Interviewer: The target is a DUF493 domain-containing protein from a Planctomycetota bacterium.

Target sequence: MPALVEPLDGRPDIEYPCRWRYRVIGRDGLTLRAVVATLLGDREYTVADGNTSRSGKYRSIDLNVLVPDEDTRLSIFYQLSWHEDVAFVL

Starting minibinder: SEKRVKRVLKAIREIKAELGEPLPYREYDSYEDYRETLIDILETLVEVNKMPDDGSKDSRWIKHYKYIYRQLEKRGVNPEELLAELKAEQ

Predicted starting complex, target first:
């Protein structure tokens, strides 16, 4: 495996296929998990509980997906981000 | 304050857009919604910034989050300090 060379302040290189993690924030954890299941179908992924807001109004999940290329990684990001039940994707 | 929280969220969206990950604008119902969303984001960034990076392709998301952390610092936002401030107050 070649050594990774990366500038101190530069953008990280992403090598594919790879596992990628999204932090998905919304109002309801069960809804977020349903959104993910519908979106990802048979793809290899895992979901873990993230944070719950102090008020209990917002919850987050950590979504880890095996992505084959950048188009797929970004497509998943876009579909999550524009979903009406999703407040933010990190 | 509400103005500051919104400004930091805007900065995070700008950083993500530069990475090819544009986010829709979301108008929340209240300041507390903005604050709770930002707390989750900052908790994630602070946590990941402390994680070791083994250089593998499956840990590139760690470098991606660390890059966002550094970009916030360049814009005058210390994520760890802001997080502590938001969690202690309202």
């Amino acid at each position: 495996m070649p050594a990774l060379v990366e500038p101190l302040d530069g953008r990280p290189d992403i090598e594919y296929p790879c596992r990628w993690r999204y932090r998905v924030i919304g109002r309801d954890g069960l809804t977020l998990r349903a959104v993910v299941a519908t979106l990802l179908g048979d793809r290899e992924y895992t979901v873990a509980d993230g944070n719950t807001s102090r008020s209990g109004k917002y919850r987050s999940i950590d979504l880890n997906v095996l992505v084959p290329d950048e188009d797929t990684r970004l497509s998943i990001f876009y579909q999550l981000s524009w979903h009406e039940d999703v407040a933010f994707v990190l | 304050s509400e103005k500051r929280v919104k400004r930091v969220l805007k900065a995070i969206r700008e950083i993500k857009a530069e990475l090819g990950e544009p986010l829709p604008y979301r108008e929340y119902d209240s300041y507390e919604d903005y604050r709770e969303t930002l707390i989750d984001i900052l908790e994630t960034l602070v946590e990941v910034n402390k994680m070791p990076d083994d250089g593998s392709k499956d840990s590139r998301w760690i470098k991606h989050y660390k890059y966002i952390y550094r970009q916030l610092e360049k814009r005058g936002v210390n994520p760890e300090e802001l997080l502590a401030e938001l969690k202690a107050e309202q």

Designer: All structures and changes in binding here come from prediction, not measurement.

Interviewer: What does I41W do in the binder's second helix?

Designer: The mutant is a poorer predicted binder, so the parent stays. Ile41 rests against the target's Phe88 and Leu90, whereas tryptophan keeps only Leu90. The binder's Lys16 and Leu23 also lose contact with that hydrophobic patch, suggesting that the large ring disturbs the fit around it.

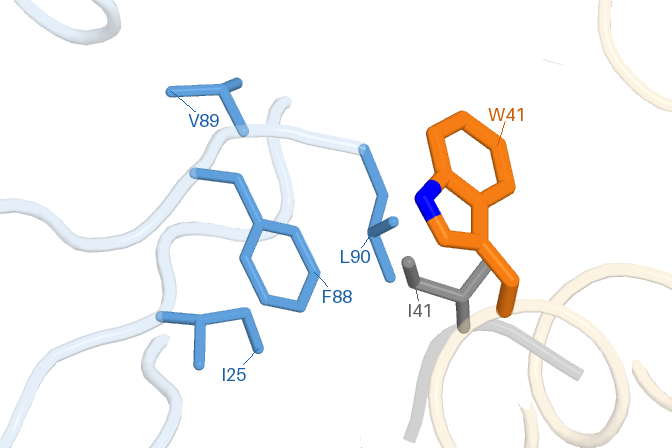
I41W near the target's Phe88 and Leu90, with the old side chain gray, the new one orange and target residues blue. The close-ups each come from a single predicted structure, whose polar contacts are dashed; the text counts only contacts that most of the models share.

Interviewer: What about I41F together with R26F, in the loop after the first helix?

Designer: Predicted affinity decreases sharply, and both are discarded. Arg26 hydrogen-bonds to the target backbone at Ser81, His83 and Val86. Phenylalanine cannot do that and lies against the target's Ala87 instead, where the binder's Tyr28 loses its own hydrogen bond. Phe41 retains isoleucine's partners. A disturbed loop or crowding at position 41 could be responsible, but this pair cannot separate them.

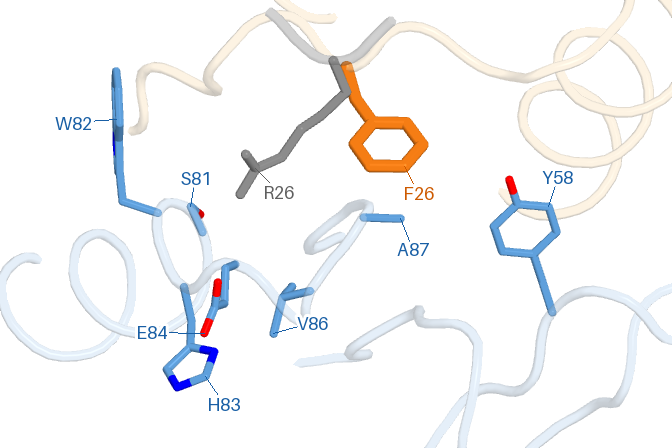
R26F beside the target's Ser81, His83, Val86 and Ala87.

Interviewer: And K63G, in the third helix?

Designer: It ranks about level with the parent and is not kept. Lys63 leans on the target's Pro12, and glycine, having no side chain, leaves almost no contact. That interaction seems to contribute little.

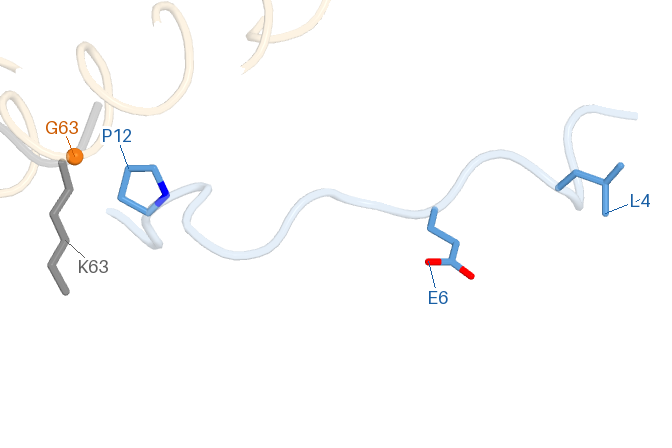
K63G near the target's Pro12.

Interviewer: How does K57R fare, in the loop before that helix?

Designer: Predicted binding is essentially unchanged, so lysine remains. The binder's Lys57 lies along the target's Glu15, Pro17 and Cys18, hydrogen-bonding to the Pro17 backbone. Arginine, also long and positive, keeps Glu15 and Cys18 and bonds to the target's Tyr16 backbone instead, apparently an even trade.

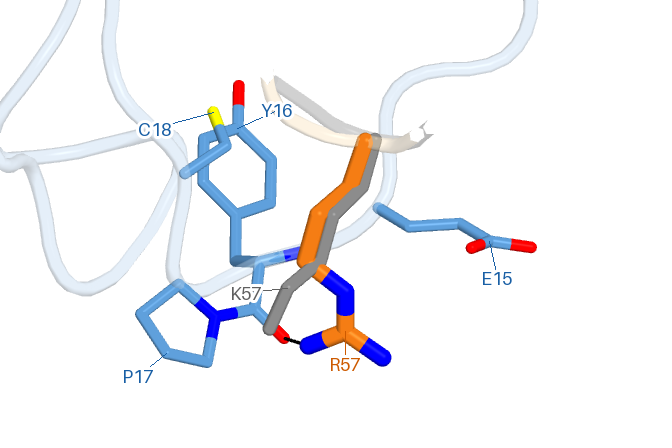
K57R alongside the target's Glu15, Tyr16, Pro17 and Cys18.

Interviewer: What happens with T37I, in the second helix?

Designer: This mutant is predicted to bind better and becomes the parent. Thr37 touches the target's Phe88, while isoleucine reaches its Ile25 and Tyr58. Replacing a small polar side chain with a larger hydrocarbon plausibly suits these hydrophobic neighbours. Elsewhere, the binder's Arg60 gains contact with the target's Trp20.

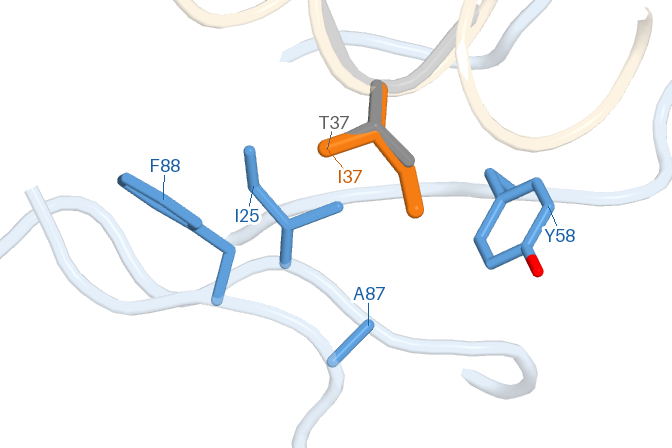
T37I among the target's Ile25, Tyr58 and Phe88.

Interviewer: Suppose Y28L in the first loop is combined with Y65F in the third helix?

Designer: The ranking hardly moves, and neither is adopted. Tyr28 contacts the target's Ala87 and hydrogen-bonds to its backbone, while leucine merely grazes the target's Tyr58. Phe65 still meets the target's Leu90 but lacks the hydroxyl that bonds to the backbone there and at Arg23. Those bonds may be dispensable, or offset by gains such as a hydrogen bond from the binder's Asp33 to the target's Tyr58.

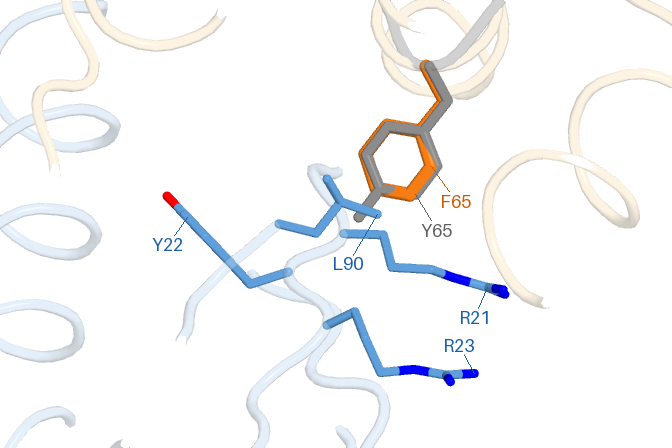
Y65F near the target's Arg21, Arg23 and Leu90.

Interviewer: What of K16Q in the first helix, with E36D in the second?

Designer: Together they are predicted to boost binding, and both join the parent. Lys16 lies against the target's Phe77 and Leu90. Glutamine gives up Phe77 but adds a hydrogen bond to the target's Val89 backbone. The shorter Asp36 preserves glutamate's hydrogen bonds to the target's Ser53 and Ser55, loses the one to the Ser55 backbone and gains contact with Tyr58. The binder's Asp40 and Glu43 stop bonding to the target's Asn51. Removing a charge from a hydrophobic patch could help, as could a closer fit at the serines, but neither mutation can be credited alone.

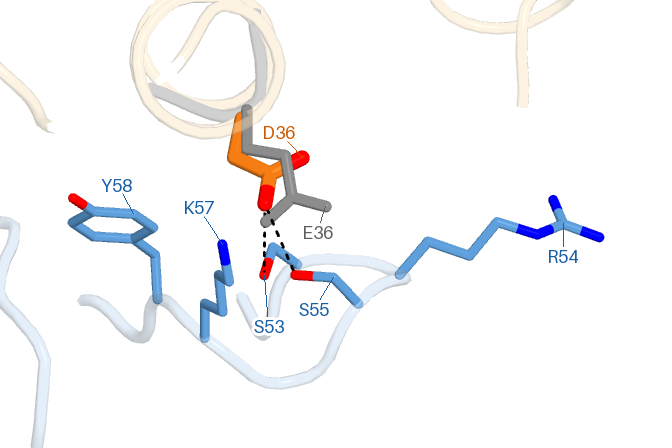
E36D beside the target's Ser53, Ser55 and Tyr58.

Interviewer: How about I37V and T44F, both in the second helix?

Designer: Predicted affinity is much the same, so the parent stands. Ile37 now spans the target's Ile25, Tyr58 and Phe88, and the shorter valine misses Ile25. Phe44 trades threonine's hydrogen bond to the target's Arg23 for packing against Arg21 and Arg23, while keeping Leu90. Both mutations may be tolerated, or their effects may cancel.

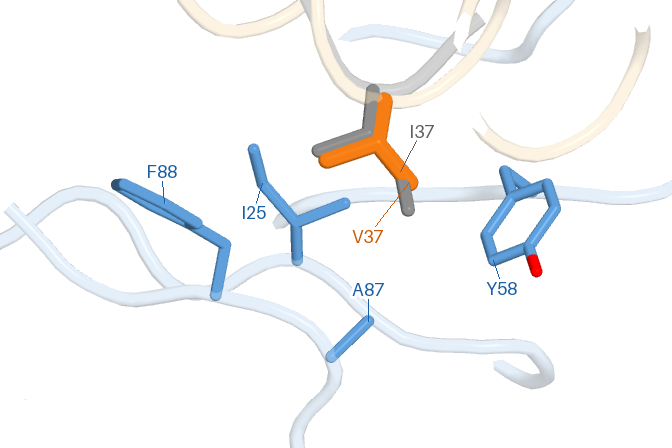
I37V facing the target's Ile25, Tyr58 and Phe88.

Interviewer: What does K57W do in the binder's loop?

Designer: It makes no appreciable difference to predicted binding and is set aside. Tryptophan leaves the target's Glu15 and Pro17, resting on Cys18, Arg19 and Leu66, with a backbone-to-backbone hydrogen bond to Arg19. The binder's Asp58 loses its bond to that residue, while its Arg60 forms a salt bridge with the target's Glu15. This region seems to accept alternative arrangements.

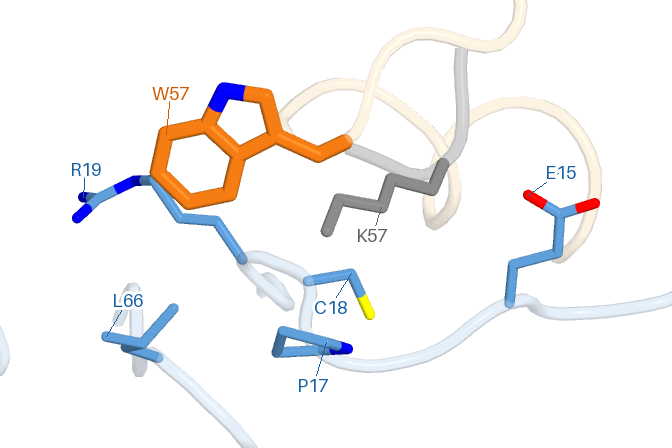
K57W near the target's Cys18, Arg19 and Leu66.

Interviewer: And P22V with L23H, in the first loop?

Designer: The mutant is a comparable predicted binder, and neither mutation is retained. Pro22 sits against the target's Tyr78, whereas valine only brushes Phe77, Ser81 and Trp82. Histidine keeps Leu23's contacts with the target's Phe77, Phe88 and Val89, so a more polar ring can apparently cover the same surface.

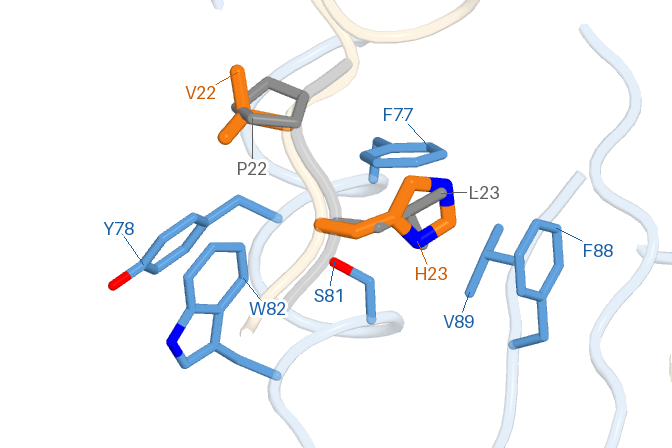
P22V and L23H near the target's Phe77, Tyr78, Phe88 and Val89.

Interviewer: What if I37T puts threonine back in the second helix?

Designer: Predicted affinity decreases, and isoleucine stays. Threonine scarcely reaches the target's Ile25, Tyr58 and Phe88. The neighbouring binder residue, Asp36, also loses its contact with Tyr58 and its hydrogen bonds to the target's Ser53 and Ser55. Position 37 has now been changed alone in both directions, supporting the idea that hydrophobic packing here steadies this stretch of the interface.

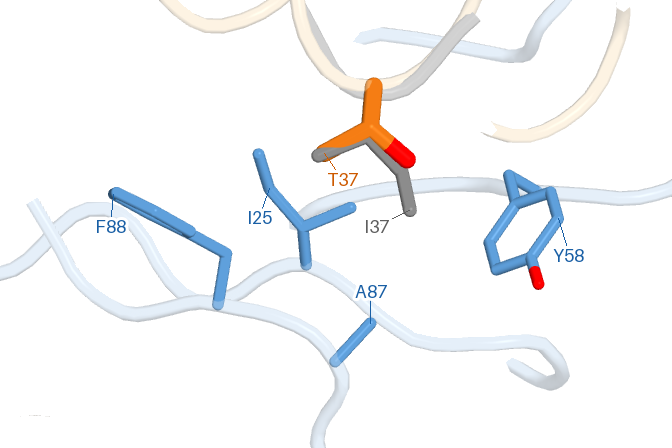
I37T opposite the target's Ile25, Tyr58 and Phe88.

Interviewer: How does E43Q fare, further along that helix?

Designer: It ranks alongside the parent and is not taken up. Glu43 has little contact with the target's Asn51, while glutamine hydrogen-bonds to it. Such a bond may merely replace one to water, yielding little net gain.

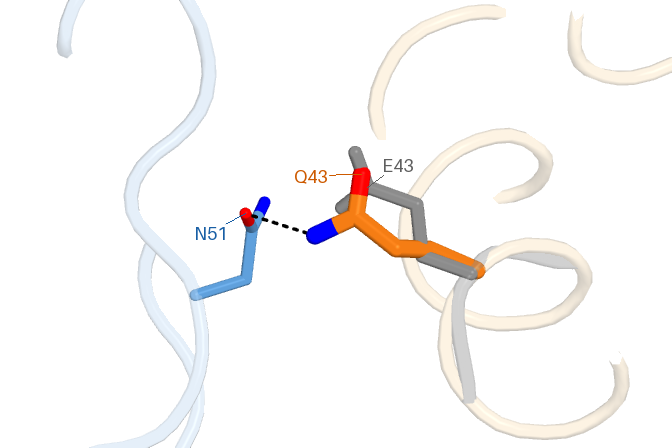
E43Q next to the target's Asn51.

Interviewer: What about S30I in the first loop and L45M in the second helix?

Designer: Predicted binding holds steady, and the parent is unchanged. Serine and isoleucine at position 30 both just skim the target's Lys57, so the added bulk finds little to cover. Methionine loosens Leu45's contact with the target's Leu90, though the binder's Thr44 gains packing against the target's Arg23.

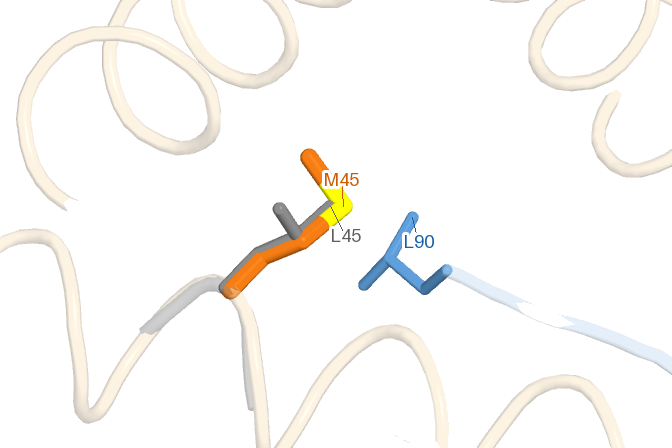
L45M near the target's Leu90.

Interviewer: And R26D in the first loop, with Y67W in the third helix?

Designer: The pair is about neutral for predicted affinity and is left out. Aspartate loses Arg26's hydrogen bonds to the target backbone and touches the target's Phe88 instead. Trp67 covers the target's Gly10 and Arg11, just as tyrosine does. Unless tryptophan compensates, Arg26's bonds are not essential, so their loss is a doubtful explanation for the large predicted drop with R26F and I41F.

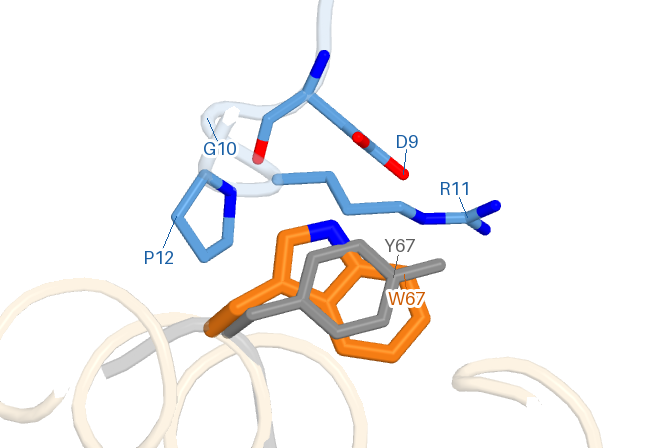
Y67W beside the target's Gly10 and Arg11.

Interviewer: What does L19V do in the first helix?

Designer: The mutant is predicted to bind about as well, and leucine is kept. The shorter valine nearly loses contact with the target's Arg11, and the binder's Glu21 loses its salt bridge to the target's Arg73. Meanwhile, the binder's Leu9 and Arg13 meet the target's Phe88, which may balance those losses.

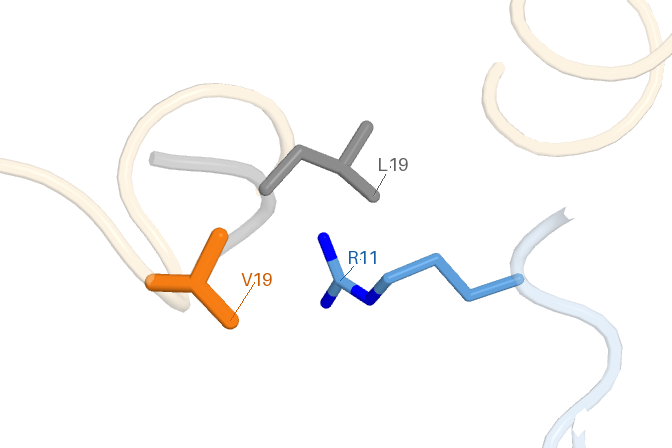
L19V near the target's Arg11, with the old binder overlaid on the new pose.

Interviewer: How about E43L in the second helix, with Q90F at the binder's C-terminus?

Designer: There is no clear shift in predicted binding, so neither is kept. Leu43 settles against the target's Asn51, which glutamate hardly reaches, and Phe90 rests on the target's Arg54 as glutamine does. Both partners are polar and probably offer little reward for hydrophobic side chains.

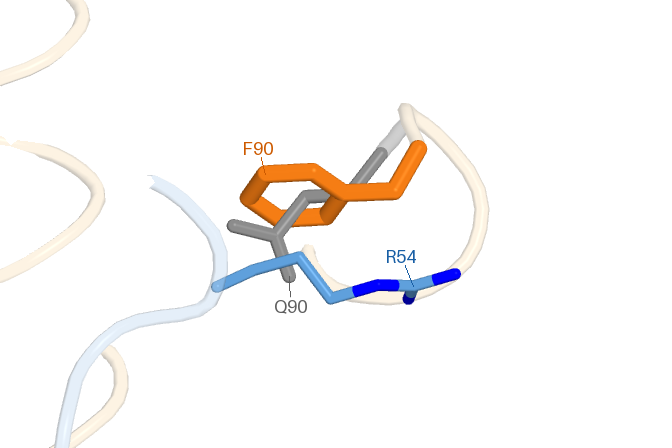
Q90F against the target's Arg54.

Interviewer: Which design is best overall?

Designer: The parent carrying K16Q, E36D and T37I. It is a far better predicted binder than the starting design, and its interface is modelled with confidence.

Final sequence: SEKRVKRVLKAIREIQAELGEPLPYREYDSYEDYRDILIDILETLVEVNKMPDDGSKDSRWIKHYKYIYRQLEKRGVNPEELLAELKAEQ

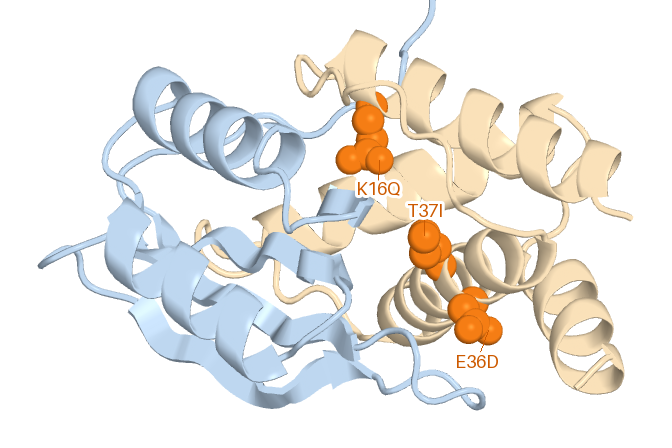
The whole final complex, with the target pale blue, the binder pale orange and side chains that differ from the start as orange spheres.

Interviewer: What does this target want from a binder?

Designer: The predictions favor well-fitted hydrophobic side chains over the target's Ile25, Tyr58, Phe88 and Leu90. The clearest case is isoleucine at binder position 37, with valine tolerated alongside T44F. Isoleucine also suits position 41. Around that patch, they favor Gln16 and Asp36 as a pair, hydrogen-bonding to the target's Val89 backbone and its Ser53 and Ser55.

The final model also places the binder's acidic Asp40 against the target's Arg23, and its aromatic Trp61 against the target's Trp20 and Arg21, though neither position is varied here. Binder positions 19, 43, 57 and 63 accept the substitutions tried, and a new contact alone often brings no predicted gain. The choices to avoid are threonine at 37, tryptophan at 41, and phenylalanines at 26 and 41 together.